# Mutating a minibinder against a bacterial DUF7662 domain-containing protein

Target, a bacterial DUF7662 domain-containing protein: MESITIELSDNELEQLDEEFPEGQSSGVIGKRAERIVEIYLRQEYPGCEVTRLAAGADLSVRVPGGEEFLVEVKGAASSRIEWGQLKVSSQSSYNSLSEEGTPIYRVCSVFDANPRLYVLRFGEDFRLEAEPRWAVKPEKSELVELDEAYGEPGPATKRVRTSKYAALRDFLERQTSADVTIRFDQFPELVGIDLPRSAFEYQAYWANQKDTINRPWAKAWREAGFAVRQFKLGQDGWVQFRRE

Starting minibinder: SNLAGYDWDSNPVYREFDAKMSALGAAYEAELARLEAEGDDDGIDRLDARFDRESNPLFDELEARLRAEQ

Predicted structure:
Amino acid sequence: MESITIELSDNELEQLDEEFPEGQSSGVIGKRAERIVEIYLRQEYPGCEVTRLAAGADLSVRVPGGEEFLVEVKGAASSRIEWGQLKVSSQSSYNSLSEEGTPIYRVCSVFDANPRLYVLRFGEDFRLEAEPRWAVKPEKSELVELDEAYGEPGPATKRVRTSKYAALRDFLERQTSADVTIRFDQFPELVGIDLPRSAFEYQAYWANQKDTINRPWAKAWREAGFAVRQFKLGQDGWVQFRRE
Amino acid sequence: SNLAGYDWDSNPVYREFDAKMSALGAAYEAELARLEAEGDDDGIDRLDARFDRESNPLFDELEARLRAEQ
């Protein structure tokens, strides 16, 4: 794992503090980190062209007379990497990191005069794992306007969690109808899970097993007292469960 | 729409898939029980993600083989 201390001039630090002051939202940390990476890249590759991208990676770098490469930027106020804060939110970013070998430039101590850059590479320094998450959303728009000037620590108390397939079982157990039809796009909101690609694409995903149930999704609906009656595959797909 | 009454067990390609999927599911259930006993919520989230990732190629293989056997 490569690490580099970036030396900022007094003028560079002053400009960063003016445009991206400490005590702002996480969006400011990200923008400050991108500016710091640009400063570093210009130190390392004099005359390089740095272009901000809309998708895939954050920056494109063109070295004069040389190669062109991509960079993903992740900033932190902490002096440590803080692995648990590193998230990838889009398929294009996933593909860039895992398939194209785009490095993560992790900029730590982003508000210091000498930030630390870690260069992280897929398969060497990190792996990517899918993590479905639930967001708490306000019922009223005025709650969305809350200003978070500082990062929040994790919850003070641990909660007992079960697998996502227990969520499907629990949802079906709460139903009173003999037939329950759920559109695939309703699963996150109504059931609390994201269906895998296989659920959209393959009939065999929805097969009812007869004697031994070693598929946790099928075990979930059977334990709730249901079987799959019919379904439609695809992005506009749905499944109908019938109480046995 | 598709009815869920198709007799998959009569297809030997499906039976091979079912054996592989059942082995994966058994390993999942064993690890889930351990993580639940330990209260390892992050471990359960990772196990769920890993299971989806590992099962996808089995479905891909099944579909490709069913197409080739047609």
């Amino acid at each position: 794992m490569e690490s580099i201390t970036i030396e900022l001039s007094d003028n560079e630090l002053e400009q960063l503090d003016e445009e991206f002051p400490e005590g702002q939202s996480s969006g400011v940390i990200g923008k400050r980190a991108e500016r710091i990476v640009e400063i570093y890249l210009r130190q390392e590759y004099p005359g390089c062209e740095v272009t901000r991208l809309a998708a895939g990676a954050d920056l494109s770098v063109r070295v004069p007379g040389g190669e062109e490469f991509l960079v993903e930027v992740k900033g932190a106020a902490s002096s440590r990497i803080e692995w648990g804060q590193l998230k990838v939110s889009s398929q294009s970013s996933y593909n860039s990191l895992s398939e194209e070998g785009t490095p993560i430039y992790r900029v730590c101590s982003v508000f210091d005069a000498n930030p630390r850059l870690y260069v992280l590479r897929f398969g060497e320094d990190f792996r990517l794992e899918a993590e479905p998450r639930w967001a708490v959303k306000p019922e009223k728009s005025e709650l969305v306007e809350l200003d978070e000037a500082y990062g929040e620590p994790g919850p003070a108390t641990k909660r007992v969690r079960t697998s996502k397939y227990a969520a499907l079982r629990d949802f079906l157990e709460r139903q009173t109808s003999a037939d329950v039809t759920i559109r695939f796009d309703q699963f996150p909101e109504l059931v609390g899970i994201d269906l895998p690609r296989s659920a959209f694409e393959y009939q065999a995903y929805w097969a009812n097993q007869k004697d031994t149930i070693n598929r946790p999704w099928a075990k979930a609906w059977r334990e709730a007292g249901f079987a799959v009656r019919q379904f439609k595959l695809g992005q506009d797909g749905w499944v109908q469960f019938r109480r046995e | 729409s598709n009815l869920a009454g198709y007799d998959w067990d009569s297809n030997p390609v499906y039976r091979e898939f079912d054996a592989k999927m059942s082995a994966l599911g058994a390993a999942y259930e064993a690890e889930l029980a351990r993580l639940e006993a330990e209260g390892d919520d992050d471990g359960i989230d990772r196990l769920d993600a890993r299971f989806d990732r590992e099962s996808n190629p089995l479905f891909d293989e099944l579909e490709a083989r069913l197409r080739a056997e047609q």

All structures and binding outcomes described here are computational predictions, and none comes from an experiment.

## L3A and F59I

If the binder mutations L3A and F59I are made, binding is predicted to be far poorer than for the starting design, which remains the template. F59, on the binder's second helix, ordinarily rests against target S198, Y202, A204, Y205 and W217, while L3, in its N-terminal loop, only grazes the target. Losing a broad ring from this aromatic pocket is a plausible cause, but the mutant cannot be placed reliably enough to tell.

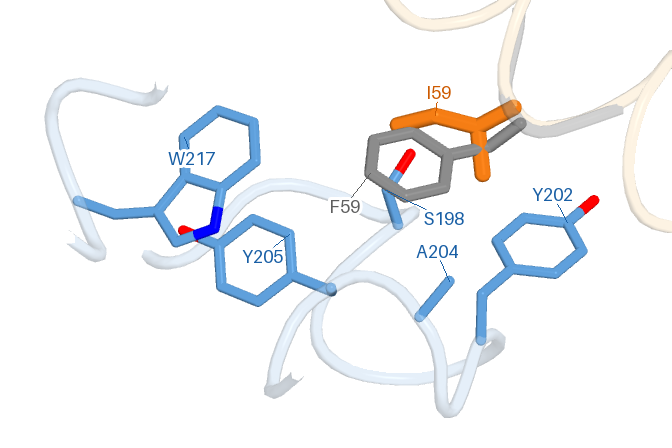
F59I overlaid on the template's pose near target Y202, Y205 and W217, with the old side chain gray, the new one orange and target residues blue. Here and below, any dashes link polar atoms that lie close in one sampled model; the description keeps to bonds found in a majority of the models.

## S1Q and S55V

The S1Q/S55V mutant's affinity is estimated to be close to that of the template, which is retained. Q1 reproduces the serine's hydrogen bond to target Q230 and its contact with W238. V55, on the second helix, newly reaches target W217 as the binder repositions, but the added nonpolar contact brings no evident gain.

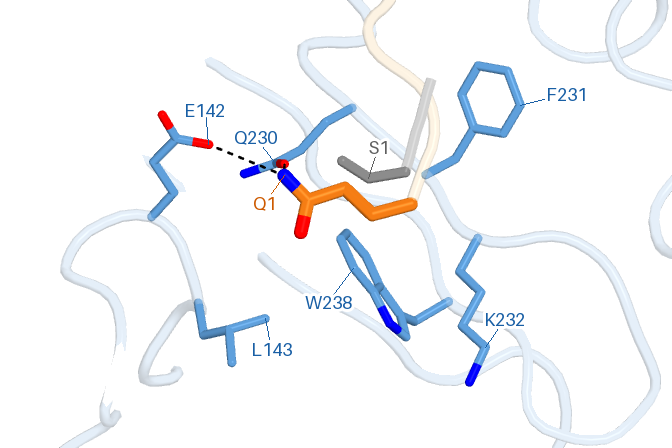
S1Q beside target Q230, F231 and W238.

## F17V and F59E

F17V with F59E is probably indistinguishable from the template in predicted affinity, and neither is kept. Position 17, on the first helix, only brushes target R215 with either side chain. E59 loses target A204 and Y205 but still meets S198, Y202 and W217, and forms a salt bridge with R215. That charge pairing may compensate for the missing ring.

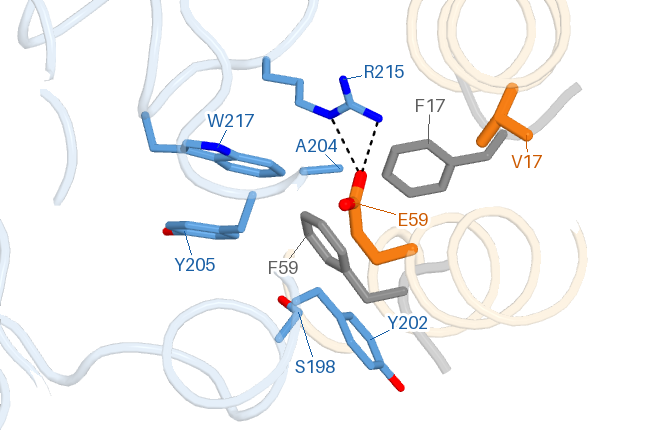
F59E and F17V with target Y202, Y205, R215 and W217.

## I44L and D52E

With I44L and D52E, both on the second helix, binding is expected to stay level, so the template stands. L44 touches target R161 instead of S163. The longer E52 stays against target P196 but gives up the aspartate's salt bridge to K164 and hydrogen bond to Y165. New contacts from binder D45 to target Q85 and binder A49 to target A77 may offset these losses.

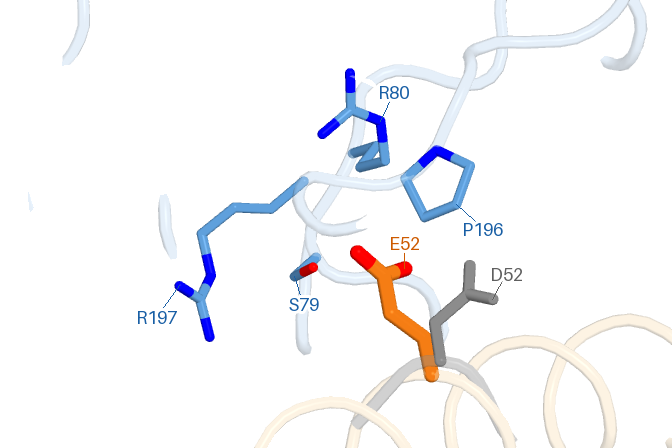
D52E near target P196 and R197, with the old binder overlaid on the new pose.

## A49E and F59L

If A49E and F59L are made, modelled binding is likely to be poorer, and the pair is discarded. Position 49 makes no lasting contact in either form. L59 misses target A204 and Y205, as E59 does, but offers no salt bridge in exchange, which may explain the decline. The binder also moves, and its N2 loses backbone hydrogen bonding with target F231.

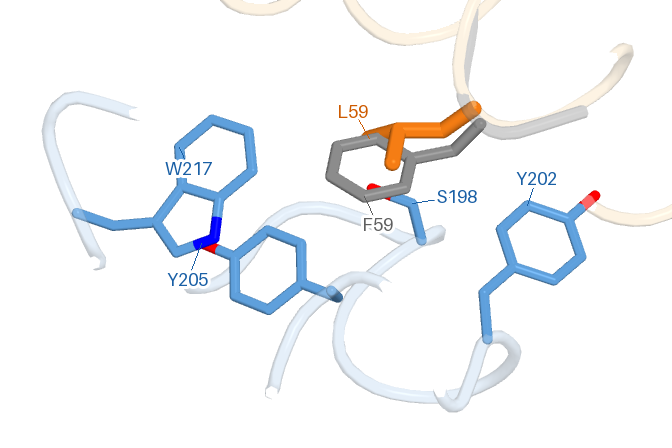
F59L among target S198, Y202, Y205 and W217, with the old binder overlaid on the new pose.

## D45P and F51Y

The affinity of the D45P/F51Y mutant is estimated to be close to that of the template, which stays in place. Neither residue at position 45 engages the target consistently. Further along the second helix, Y51 lies against target P216 and W217 just as phenylalanine does, suggesting that this site tolerates a hydroxyl when the ring is preserved.

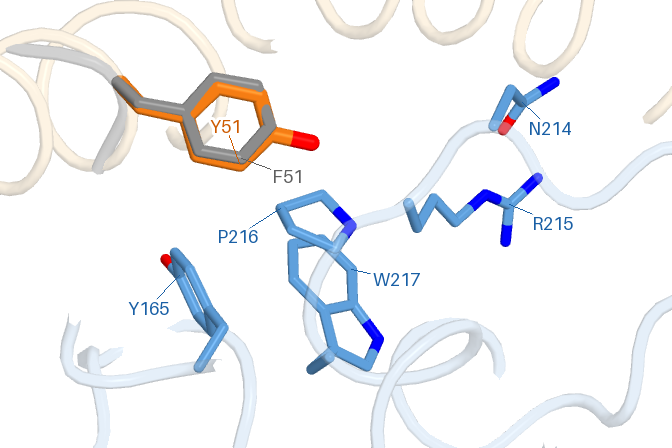
F51Y near target Y165, P216 and W217, with the old binder overlaid on the new pose.

## Y28R and F59H

The Y28R/F59H mutant is predicted to bind more loosely than the template and is set aside. On the first helix, R28 retains the tyrosine's hydrogen bond to target S163 and its contacts with Y165 and P216. The smaller, more polar ring of H59 reaches only target S198 and Y202. The underfilled pocket is the likelier cause, although the mutations are not tested separately.

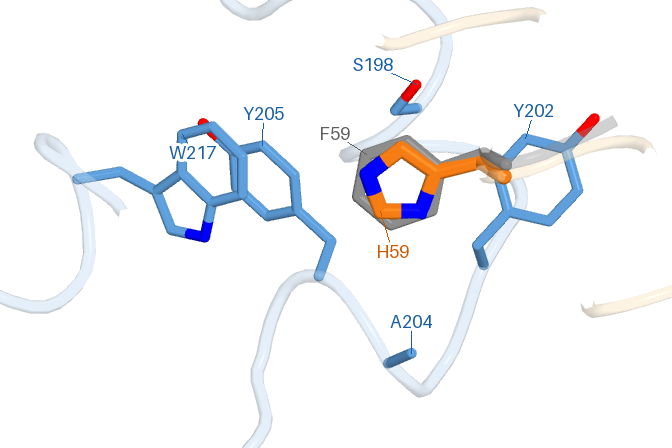
F59H with target S198, Y202, A204, Y205 and W217.

## D7N and L32A

Once D7N and L32A are introduced, binding is expected to decrease, so the template is unchanged. Neutralizing D7 in the binder's loop removes its salt bridge to target K210. Shortening L32 on the first helix leaves only a glancing contact with target S163, and binder D52 also loses its hydrogen bond to target Y165. Any of these losses could contribute.

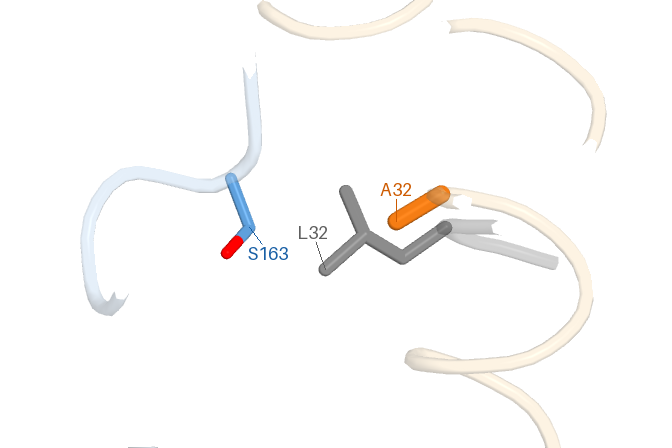
L32A beside target S163.

## G25V and N56D

If G25V and N56D are made, binding is predicted to be better, and this mutant becomes the template. On the first helix, valine supplies a side chain that settles against target N214, which glycine hardly reaches. On the second, D56 keeps the asparagine's contact with target R197 and hydrogen bond to S198, and adds a bond to the S198 backbone. A carboxylate accepts hydrogen bonds well and should suit the neighboring arginine. The binder also shifts, releasing its first two residues from contacts with target Q230, F231 and W238, so credit cannot be assigned to one change.

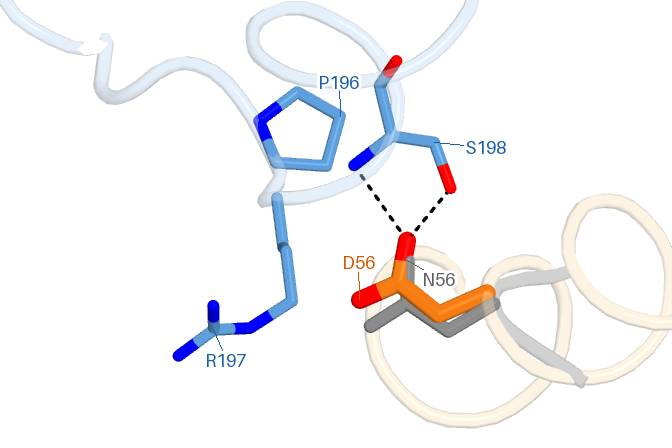
N56D beside target P196, R197 and S198.

## D18N and D60W

The D18N/D60W mutant's affinity is estimated to be lower than that of the new template, and it is dropped. N18, on the first helix, keeps its backbone hydrogen bond to target N214 but loses the aspartate's additional bond. W60, on the second, escapes the like charge of target E201 but no longer hydrogen-bonds to Y202. The binder moves, and its D56 loses the bond to the target S198 backbone. These polar losses may outweigh any relief of repulsion.

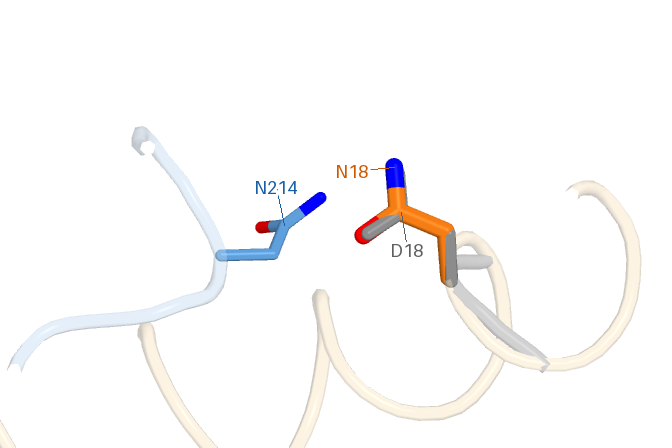
D18N beside target N214, with the old binder overlaid on the new pose.

## L3Y and D60T

L3Y with D60T is predicted to give looser binding, and the template is kept. L3 now lies against target Q203, whereas the bulkier Y3 finds no stable partner, and neighboring binder A4 loses target V228 as the pose changes. T60 preserves the hydrogen bond to target Y202 but makes less contact with it. Again, removing the charge near target E201 yields no net benefit.

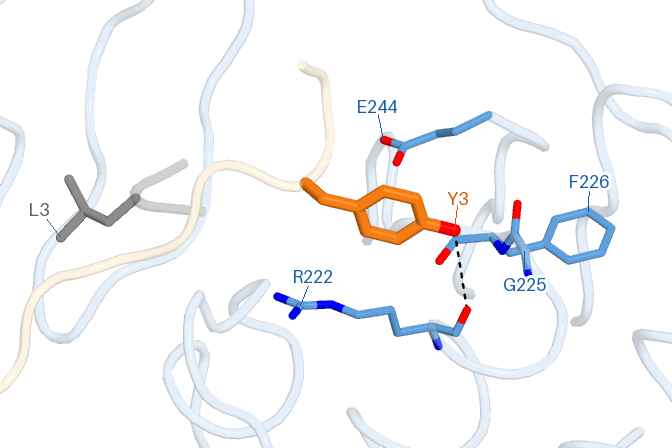
L3Y with target R222, G225, F226 and E244, the old binder overlaid on the new pose.

## F17M and D48N

With F17M and D48N in place, binding is expected to stay level with the template, and neither is adopted. M17 merely skims target R215. N48, on the second helix, remains against target K164 but loses the hydrogen bond to its backbone, which therefore appears dispensable here.

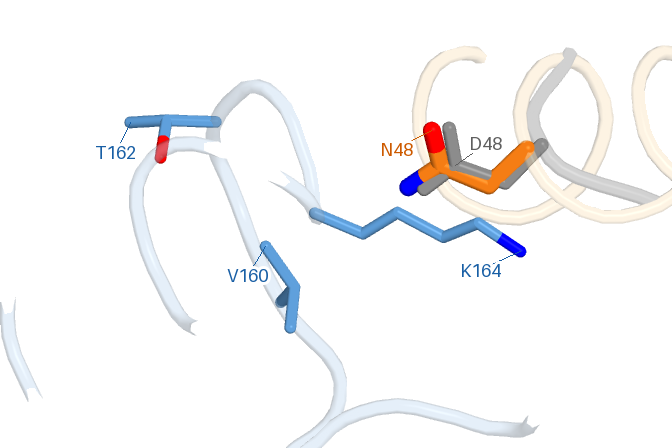
D48N near target T162 and K164, with the old binder overlaid on the new pose.

## A4L and Y14D

If A4L and Y14D are made, modelled binding is likely to be comparable, and the template stands. In the loop, A4 hydrogen-bonds through its backbone to target N208 and touches V228 and F231. On the first helix, Y14 hydrogen-bonds to target Q209 and R215. Neither replacement keeps a persistent contact in the altered pose, and the contacts do not explain why this costs so little.

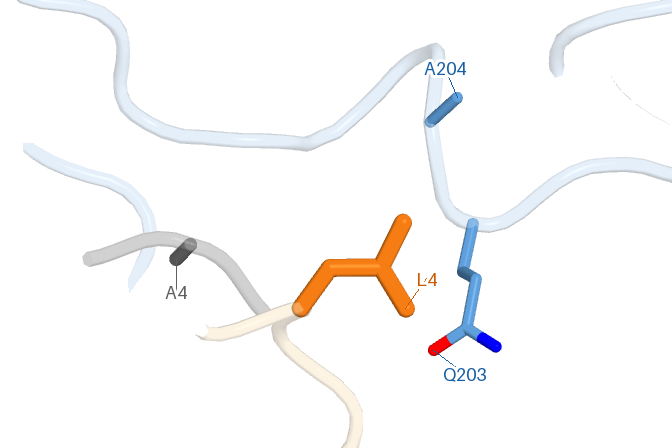
A4L near target Q203 and A204, with the old binder overlaid on the new pose.

## G5N and D18S

The G5N/D18S mutant's affinity is estimated to be higher, making it the next template. N5 gives the loop a hydrogen bond to target N208 that glycine lacks. The compact S18 preserves both kinds of hydrogen bond that aspartate makes to target N214, which N18 does not, and binder V25 now also reaches target P216. Better anchoring of the loop and a closer fit of the first helix could both contribute.

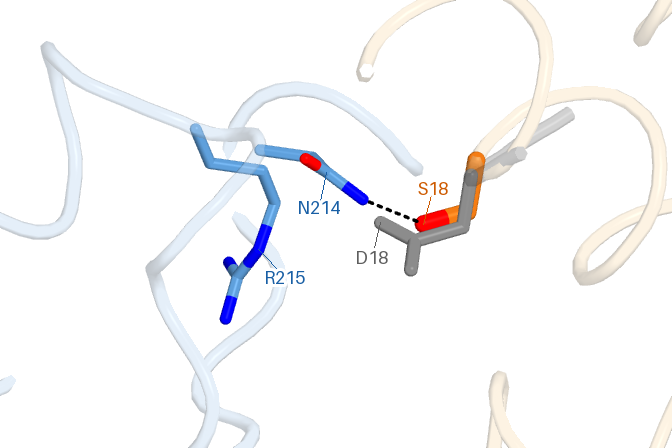
D18S beside target N214 and R215.

## D9G and D56N

D9G with D56N is predicted to bind more loosely than the template, so both are rejected. Glycine removes most of the contact between loop position 9 and target Q209. Restoring N56 forfeits the hydrogen bond to the target S198 backbone. This supports a preference for aspartate at position 56, though D9G may share responsibility.

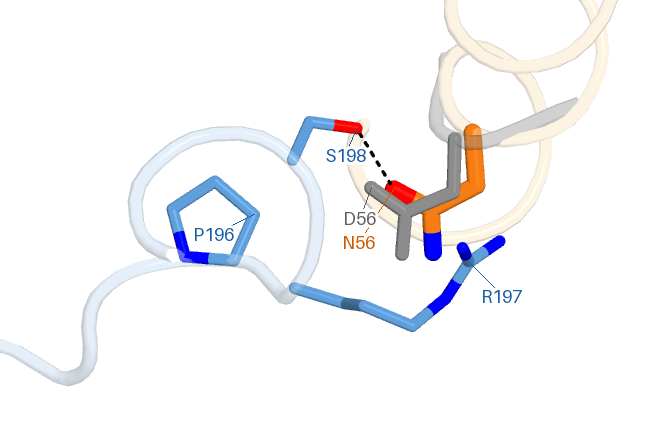
D56N beside target P196, R197 and S198.

## V25L and F51L

Once V25L and F51L are introduced, binding is expected to fall far below that of the template, which is retained. L25 keeps target P216 but loses N214. F51 spans target Y165, P216 and W217, whereas L51 touches only Y165. Since tyrosine is tolerated here, loss of the flat ring is a plausible cause, although V25L may add to it.

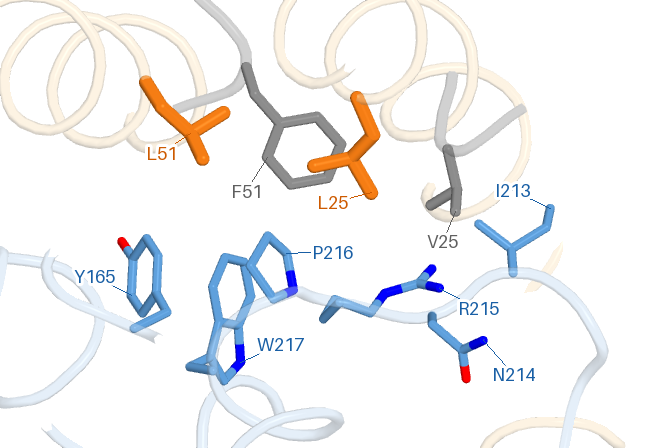
V25L and F51L with target Y165, N214, P216 and W217.

## The final design

The best design carries G5N, D18S, G25V and N56D. Its modelled interface is confident, and it is predicted to bind far better than the starting design.

Final sequence: SNLANYDWDSNPVYREFSAKMSALVAAYEAELARLEAEGDDDGIDRLDARFDRESDPLFDELEARLRAEQ

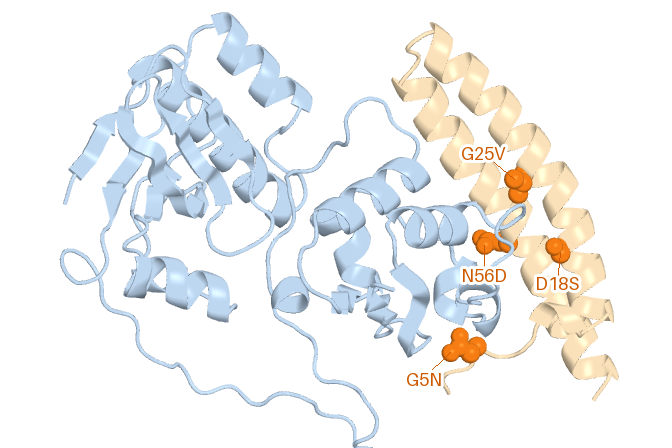
The final complex, with the target pale blue, the binder pale orange and side chains that differ from the start as orange spheres.

## What the target asks of a binder

Because mutations come in pairs, preferences at single positions are inferences. The predictions favor aromatic rings at binder positions 51 and 59, on either side of target W217: phenylalanine or tyrosine against P216, and phenylalanine against Y202 and Y205. Glutamate is the only tolerated substitute seen at 59, perhaps because it pairs with target R215.

Around this core, they favor aspartate at binder positions 56 and 60, facing target R197, S198 and Y202. Serine at 18 and valine at 25 suit target N214 and P216, while leucine at 3 and asparagine at 5 hold the loop against target Q203 and N208.

The predictions argue against leucine at binder position 51, isoleucine, leucine or histidine at 59, and tryptophan or threonine at 60. Trimming L3, D9 or L32, or enlarging L3 or V25, also accompanies weaker predicted binding.